Researcher: The target is an HPt domain-containing protein from unclassified Candidatus Melainabacteria, possibly a single domain of it: MLDENFQEGFEALRGNFALKLQDKLADLISFEKKLEETNYKLEVLQELYQIIHSISGSSGMFGFSEISEAAHKLEEVLKTVIKGNIIIEPKIINQIKMLLSGLKKEMG

The starting binder is a nanobody: EVQLVESGGGLVQAGGSLGLSCSASGLTFSGYTMGWYRQAPGKQREFVARIFRFGYTDYADTVKGRFTISRDNAKNTVYLQMNSLKPEDTAVYYCSSRDVNYNQYWGQGTLVTVSS

Computed backbone of the complex, before any changes:
């Protein structure tokens, strides 16, 4: 029974979120390029984390569960690297690249 | 309430230079991604440049090497230095700001005309 106005309101919010996903995808591409240019500098990773955290939390709310799951996997790796303040090894770089590629595929 | 006011537009000869500025009010400036877009007559608005909160920049391919975006957080101002201007750079240039929720705010624009 949700009334028609509530369902229309939710669908409008969901549609607006979907439009913003295109801007977020463009930023992910920009930050992926910047990560390569800076050899995974921590400041760039912190910026990426903020975008990923936003995608992870809000995508699930609006029913984009595959995007939310992909973002969450990357979020956890980024959180560990940022919290640990560790030197980025090739294994972790490859993991980040793989998870970014998967997330971009779900968002595209 | 966010307000963005562009200035610095005008007429310039091809090959010349022009600097644009955008003053922001009603926001915590250091927390926003700032950018410039442009719209030529009869065309869609297109991205020119953006500068992220921590100073990283991104440019459209058509302006790389000629345009430089910068920000002064103390003055709540973002700048666009345009060098080696071409007639195809003629457009209304819009300042934009984007918050963490990807809400985008726009100025009213400033006209740049590049004559041959």
């Amino acid at each position: 029974m949700l009334d028609e106005n509530f369902q229309e309101g939710f669908e409008a919010l969901r549609g607006n979120f979907a439009l913003k996903l295109q801007d977020k995808l463009a930023d992910l591409i920009s930050f992926e390029k910047k990560l390569e240019e800076t050899n995974y500098k921590l400041e760039v990773l912190q910026e990426l984390y903020q975008i990923i955290h936003s995608i992870s939390g809000s995508s699930g709310m609006f029913g984009f569960s595959e995007i939310s799951e992909a973002a969450h996997k990357l979020e956890e790796v980024l959180k560990t690297v940022i919290k640990g303040n560790i030197i980025i090894e090739p294994k972790i770089i490859n993991q980040i690249k793989m998870l970014l590629s998967g997330l971009k595929k779900e968002m595209g | 309430e966010v307000q963005l006011v562009e200035s610095g537009g005008g007429l310039v000869q091809a090959g010349g230079s022009l600097g644009l500025s955008c003053s922001a009010s009603g926001l915590t400036f250091s927390g926003y991604t700032m950018g410039w877009y442009r719209q030529a007559p009869g065309k869609q608005r297109e991205f020119v440049a953006r500068i992220f909160r921590f100073g990283y920049t991104d440019y459209a391919d058509t302006v790389k090497g000629r345009f430089t975006i910068s920000r002064d957080n103390a003055k709540n101002t973002v700048y666009l230095q345009m060098n080696s201007l071409k007639p195809e750079d003629t457009a209304v240039y819009y300042c934009s700001s984007r918050d963490v929720n990807y809400n985008q705010y726009w100025g009213q624009g400033t006209l740049v005309t590049v004559s041959s």

How does it sit on the target?

Modeller: It has no reliable placement. Every structure and outcome here is a computational prediction, not an assay result. Numbering runs sequentially along each chain, without an antibody scheme.

Researcher: Does the binder swap Asn103Phe, in CDR3, improve on the start?

Modeller: No, predicted binding declines. Neither version has a dependable pose, so contacts cannot say why.

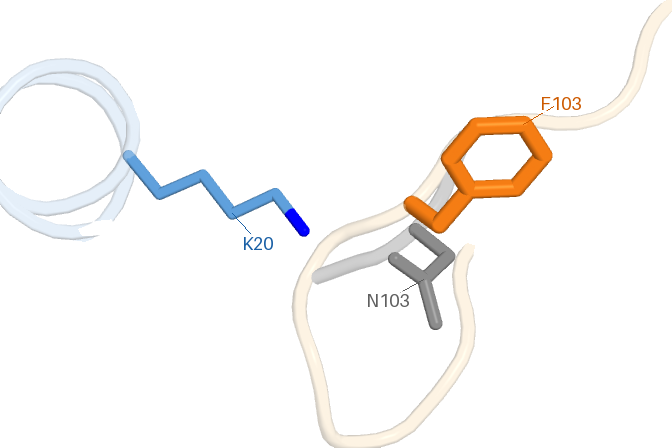
Asn103Phe with target Lys20, showing the old side chain in gray, the new in orange and the target in blue. These views use one predicted model apiece and draw its polar contacts as dashes; the text counts only contacts that most of the models share.

Researcher: If Tyr56Asp, in CDR2, were built, would it beat the start?

Modeller: Probably not; it is expected to fall short. Trading the ring for a negative charge leaves the placement unresolved.

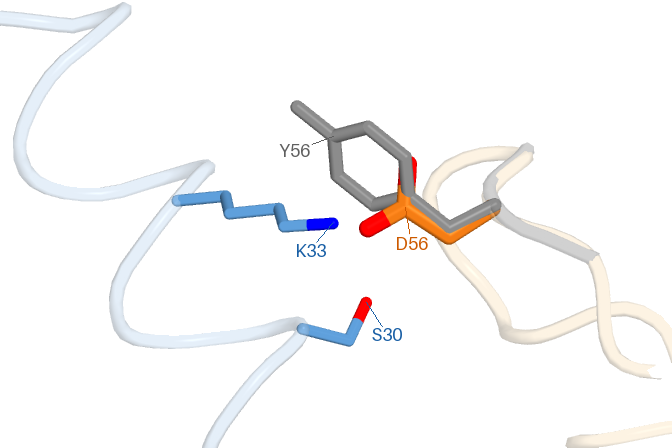
Tyr56Asp with target Ser30 and Lys33, the old binder laid onto the new pose.

Researcher: Would Arg98Gln, in CDR3, raise or lower binding?

Modeller: Lower it, by prediction. A positive charge goes, but there is no trustworthy interface to interpret.

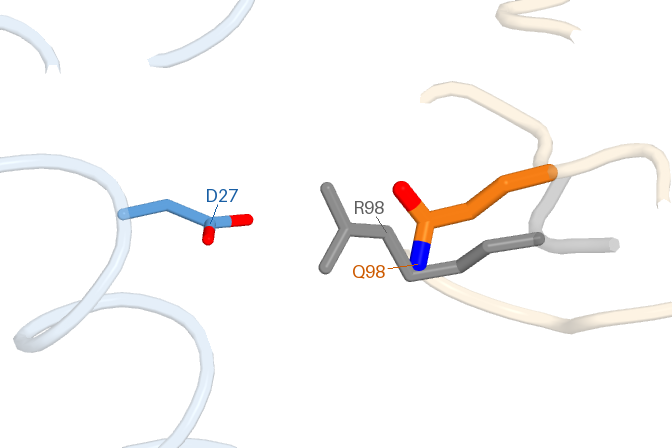
Arg98Gln with target Asp27.

Researcher: Verdict on Tyr102Phe, also in CDR3?

Modeller: Detrimental, as modelled. The ring loses its hydroxyl, and the pose stays too uncertain to explain the cost. The start remains the incumbent.

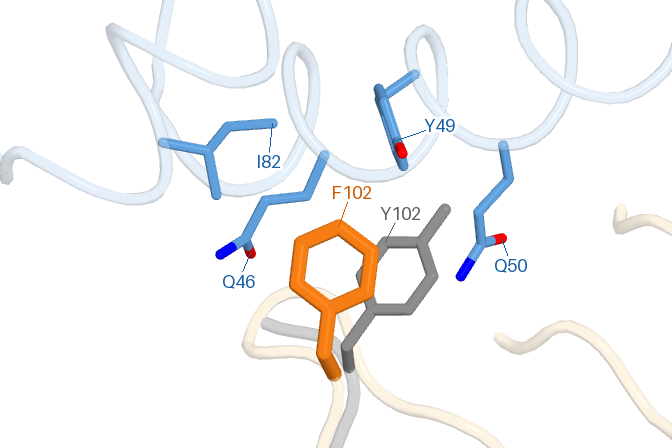
Tyr102Phe with target Gln46, Tyr49, Gln50 and Ile82, the old binder laid onto the new pose.

Researcher: With Tyr56Val, does the binder hold on any differently?

Modeller: Yes, it is predicted to hold far better, and this candidate becomes the incumbent. A definite pose appears, with binder Val56 nestled against target Phe31, Lys34, Val44 and Glu47. A compact hydrophobic group plausibly suits this patch of nonpolar side chains and the carbon stems of charged ones, where tyrosine is too bulky and aspartate too polar.

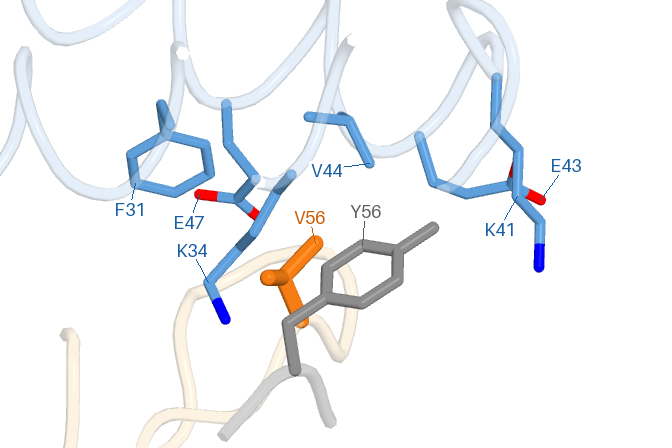
Tyr56Val with target Phe31, Lys34, Val44, Glu47 and neighbours.

Researcher: Does Phe54Leu, in CDR2, improve on that incumbent?

Modeller: Yes, computed binding improves, and the swap stays. Either residue lies against target Gln46 and Glu47, with a backbone hydrogen bond to the latter. Elsewhere, binder Arg50 gains a salt bridge to target Asp27, binder Phe52 reaches target Ile51, and binder Val56 adds a backbone hydrogen bond to target Glu47, while binder Arg53 leaves target Gln50. The smaller leucine may let the loop settle better.

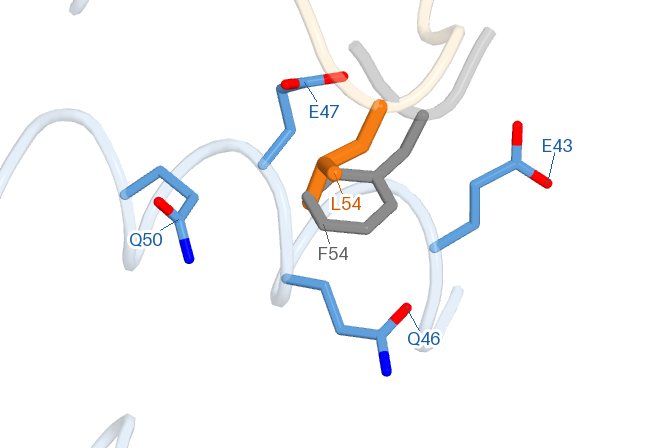
Phe54Leu with target Glu43, Gln46, Glu47 and Gln50.

Researcher: Would a candidate with Asp58Pro, in CDR2, beat the incumbent?

Modeller: Probably not; it is predicted to fall far short. A hydrogen bond to target Ser30 becomes simple packing. Target Lys34 loses both its contact with binder Val56 and its backbone hydrogen bond with binder Thr57, though binder Asn101 gains one to target Lys20. Proline's constrained backbone may distort this stretch.

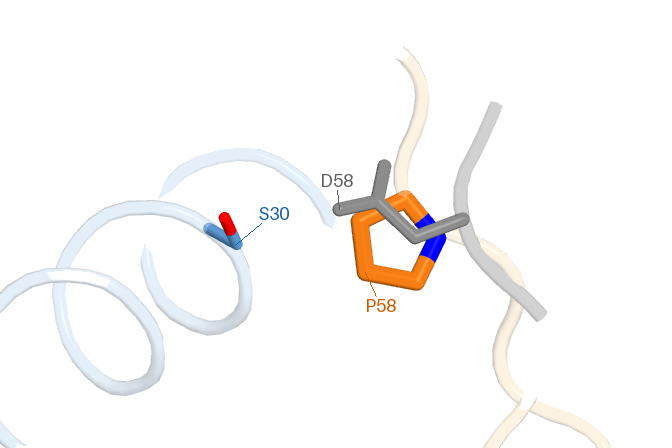
Asp58Pro with target Ser30.

Researcher: On this incumbent, would Tyr102Phe raise or lower binding?

Modeller: Lower it sharply, the predictions say. The ring still rests on target Lys20, Asp23, Lys24 and Asp27, but the hydrogen bond to Asp27 and the backbone one to Lys20 vanish. Binder Phe52 also parts from target Ile51. The hydroxyl seems to anchor CDR3 in a way packing alone cannot.

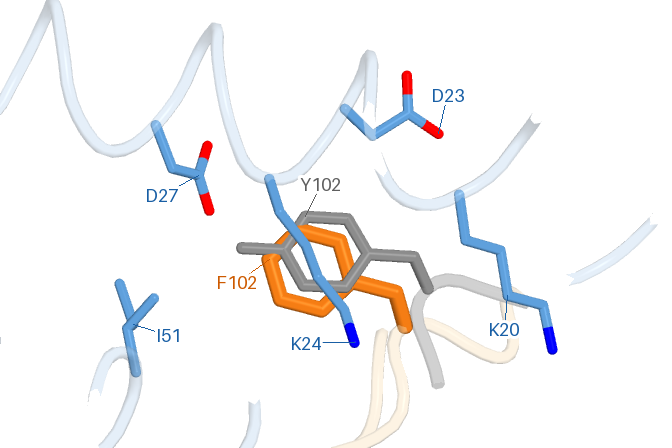
Tyr102Phe with target Lys20, Asp23, Lys24, Asp27 and Ile51.

Researcher: Verdict on Arg53Pro with Asp58Leu, both in CDR2?

Modeller: Beneficial, as computed, and both carry forward. Binder position 53 gives up a backbone hydrogen bond to target Glu47 and now only grazes it. Binder Leu58 leans on target Ser30, where aspartate made a hydrogen bond. Losing these bonds does not explain a gain. Proline might stiffen the loop, or leucine be easier to bury, but neither swap can be credited alone.

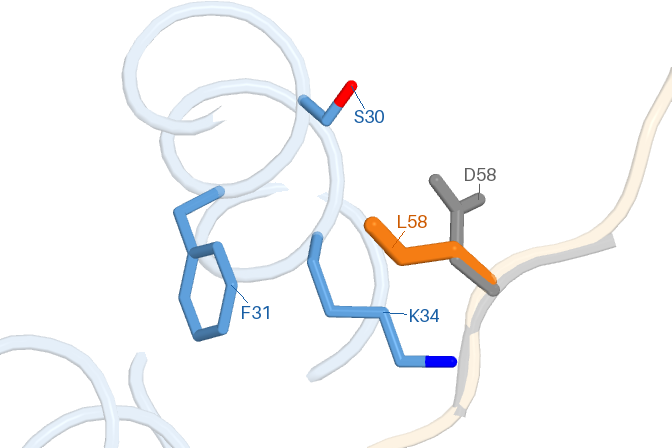
Asp58Leu with target Ser30, Phe31 and Lys34.

Researcher: Does going back with Leu54Phe change the hold?

Modeller: Yes, the modelled hold weakens, so leucine stays. Both residues touch target Gln46, Glu47 and Gln50 and keep the backbone hydrogen bond to Glu47. These contacts offer no explanation, though the preference matches the earlier one.

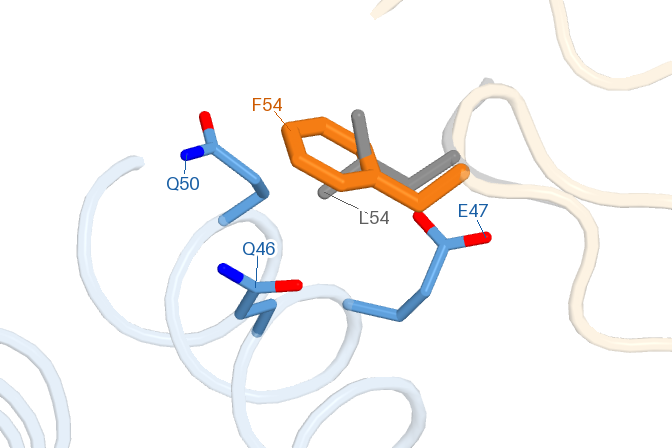
Leu54Phe with target Gln46, Glu47 and Gln50.

Researcher: Does Gly55Arg, in CDR2, improve binding?

Modeller: No, predicted binding declines steeply. The glycine makes a backbone hydrogen bond to target Glu47, whereas the arginine candidate cannot be placed reliably. Despite the opposite charge nearby, the loop probably needs glycine's small size or backbone freedom.

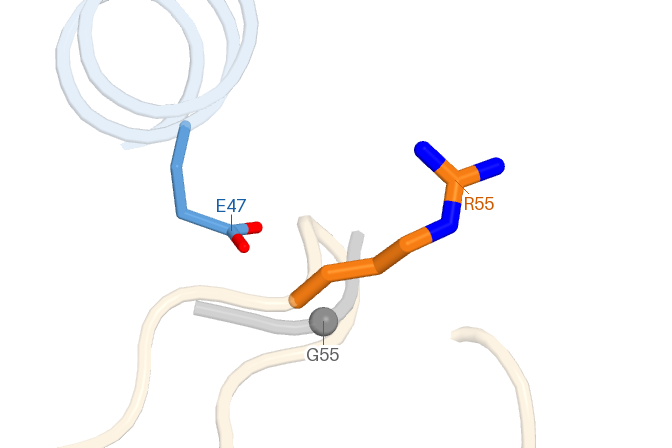
Gly55Arg with target Glu47, the variant laid onto the earlier design's pose.

Researcher: If Val56Tyr were built, would it beat the incumbent?

Modeller: Probably not; it is expected to fall well short. Tyrosine meets the same target residues as valine, but backbone hydrogen bonds disappear from binder positions 55 and 56 to target Glu47, and from binder Thr57 to target Lys34. Binder Phe52 loses target Ile51, while binder Val100 gains a backbone hydrogen bond to target Ser54. The larger ring likely props CDR2 away from the surface.

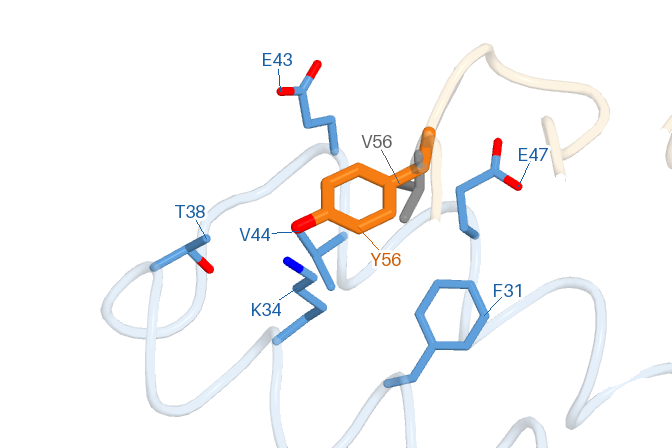
Val56Tyr with target Phe31, Lys34, Val44, Glu47 and neighbours.

Researcher: Would Arg98Pro raise or lower binding?

Modeller: Lower it greatly, by prediction. The arginine forms a salt bridge with target Asp27, and with proline no convincing pose remains. Backbone strain may contribute, but glutamine's poorer showing in the starting design also suggests the charge matters.

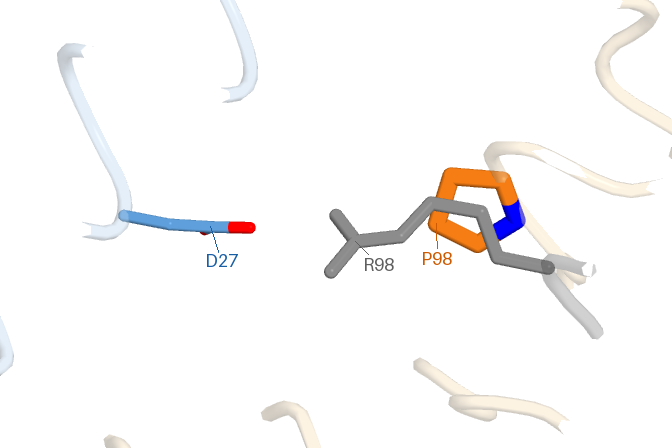
Arg98Pro with target Asp27.

Researcher: Verdict on Pro53Asn with Gly55Tyr?

Modeller: Strongly detrimental, as modelled. The proline's light touch and the glycine's backbone hydrogen bond, both at target Glu47, give way to an uncertain placement. Losing glycine is a plausible cause given Gly55Arg, but this pair does not separate the effects.

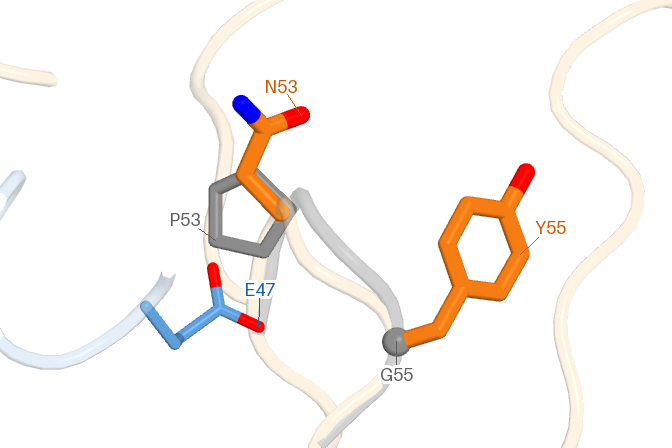
Pro53Asn and Gly55Tyr with target Glu47, the variant laid onto the earlier design's pose.

Researcher: With Phe52Tyr, in CDR2, does the binder hold on any differently?

Modeller: Not really; predicted binding is about the same, and the incumbent stands. Both rings sit against target Asp27, Phe31, Glu47 and Ile51. Tyrosine adds a hydrogen bond to that aspartate, perhaps only repaying the cost of taking its hydroxyl out of water.

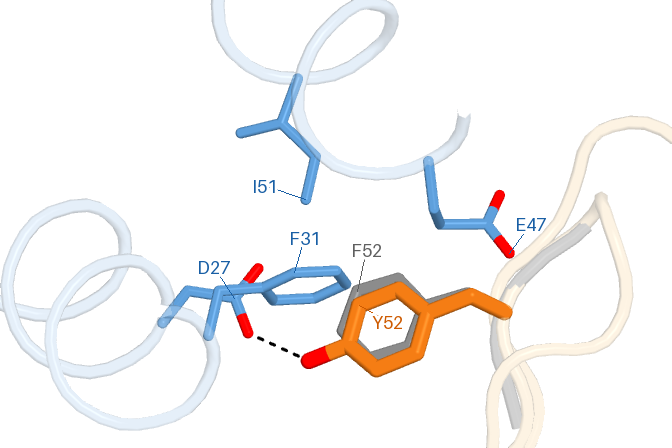
Phe52Tyr with target Asp27, Phe31, Glu47 and Ile51.

Researcher: Does Phe52Arg improve binding?

Modeller: No, computed binding drops heavily, and the pose becomes unreliable. Arginine might seem to suit target Asp27 and Glu47, but an aromatic ring against target Phe31 and Ile51 appears to matter more.

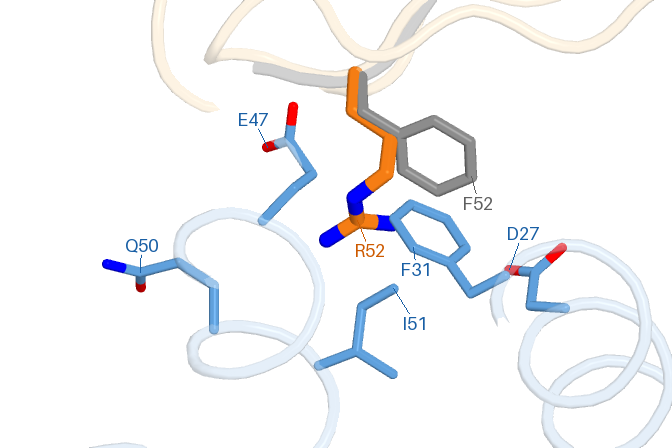
Phe52Arg with target Asp27, Phe31, Glu47, Gln50 and Ile51, the variant laid onto the earlier design's pose.

Researcher: Would a Tyr102Arg candidate beat the incumbent?

Modeller: Probably not; it is predicted to fall far short, with no settled pose. Arginine presumably cannot reproduce tyrosine's ring packing and hydrogen bonds, and target Lys20 and Lys24 may repel it.

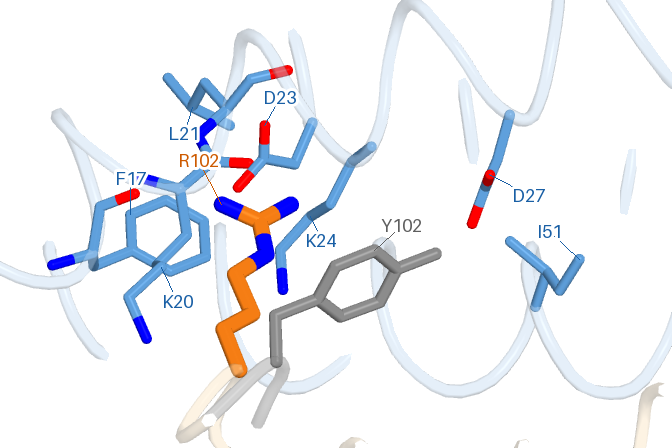
Tyr102Arg with target Lys20, Asp23, Lys24, Asp27 and neighbours, the variant laid onto the earlier design's pose.

Researcher: Which design is best overall?

Modeller: The one carrying Arg53Pro, Phe54Leu, Tyr56Val and Asp58Leu: EVQLVESGGGLVQAGGSLGLSCSASGLTFSGYTMGWYRQAPGKQREFVARIFPLGVTLYADTVKGRFTISRDNAKNTVYLQMNSLKPEDTAVYYCSSRDVNYNQYWGQGTLVTVSS

It is predicted to bind far better than the start, with a confident interface on the target's helices.

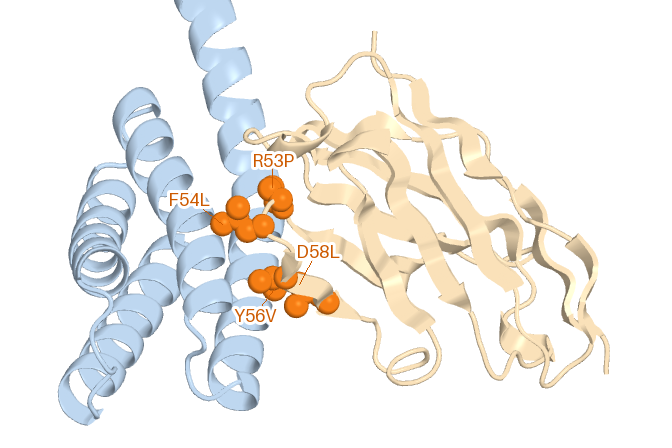
The final complex, with the target pale blue, the binder pale orange and side chains that differ from the start as orange spheres.

Researcher: What does this target want from a binder?

Modeller: The predictions favor a close-fitting CDR2, with backbone hydrogen bonds from binder positions 54 to 56 to target Glu47, and from binder Thr57 to target Lys34. That fit goes with phenylalanine or tyrosine at 52, leucine over phenylalanine at 54, glycine at 55 and compact, hydrophobic valine at 56. Binder Pro53 and Leu58 are supported only as a pair.

They also favor surrounding target Asp27 with salt bridges from binder Arg50 and Arg98 and a hydrogen bond from binder Tyr102, which joins binder Asn103 in engaging target Lys20. No swap tests Arg50, or the possible repulsion between binder framework Lys64 and target Lys33.

In the binder, they disfavor bulky residues at 55 and 56, aspartate at 56, proline at 58 or 98, phenylalanine at 102 or 103, and arginine in place of the rings at 52 and 102, even with acidic target residues nearby.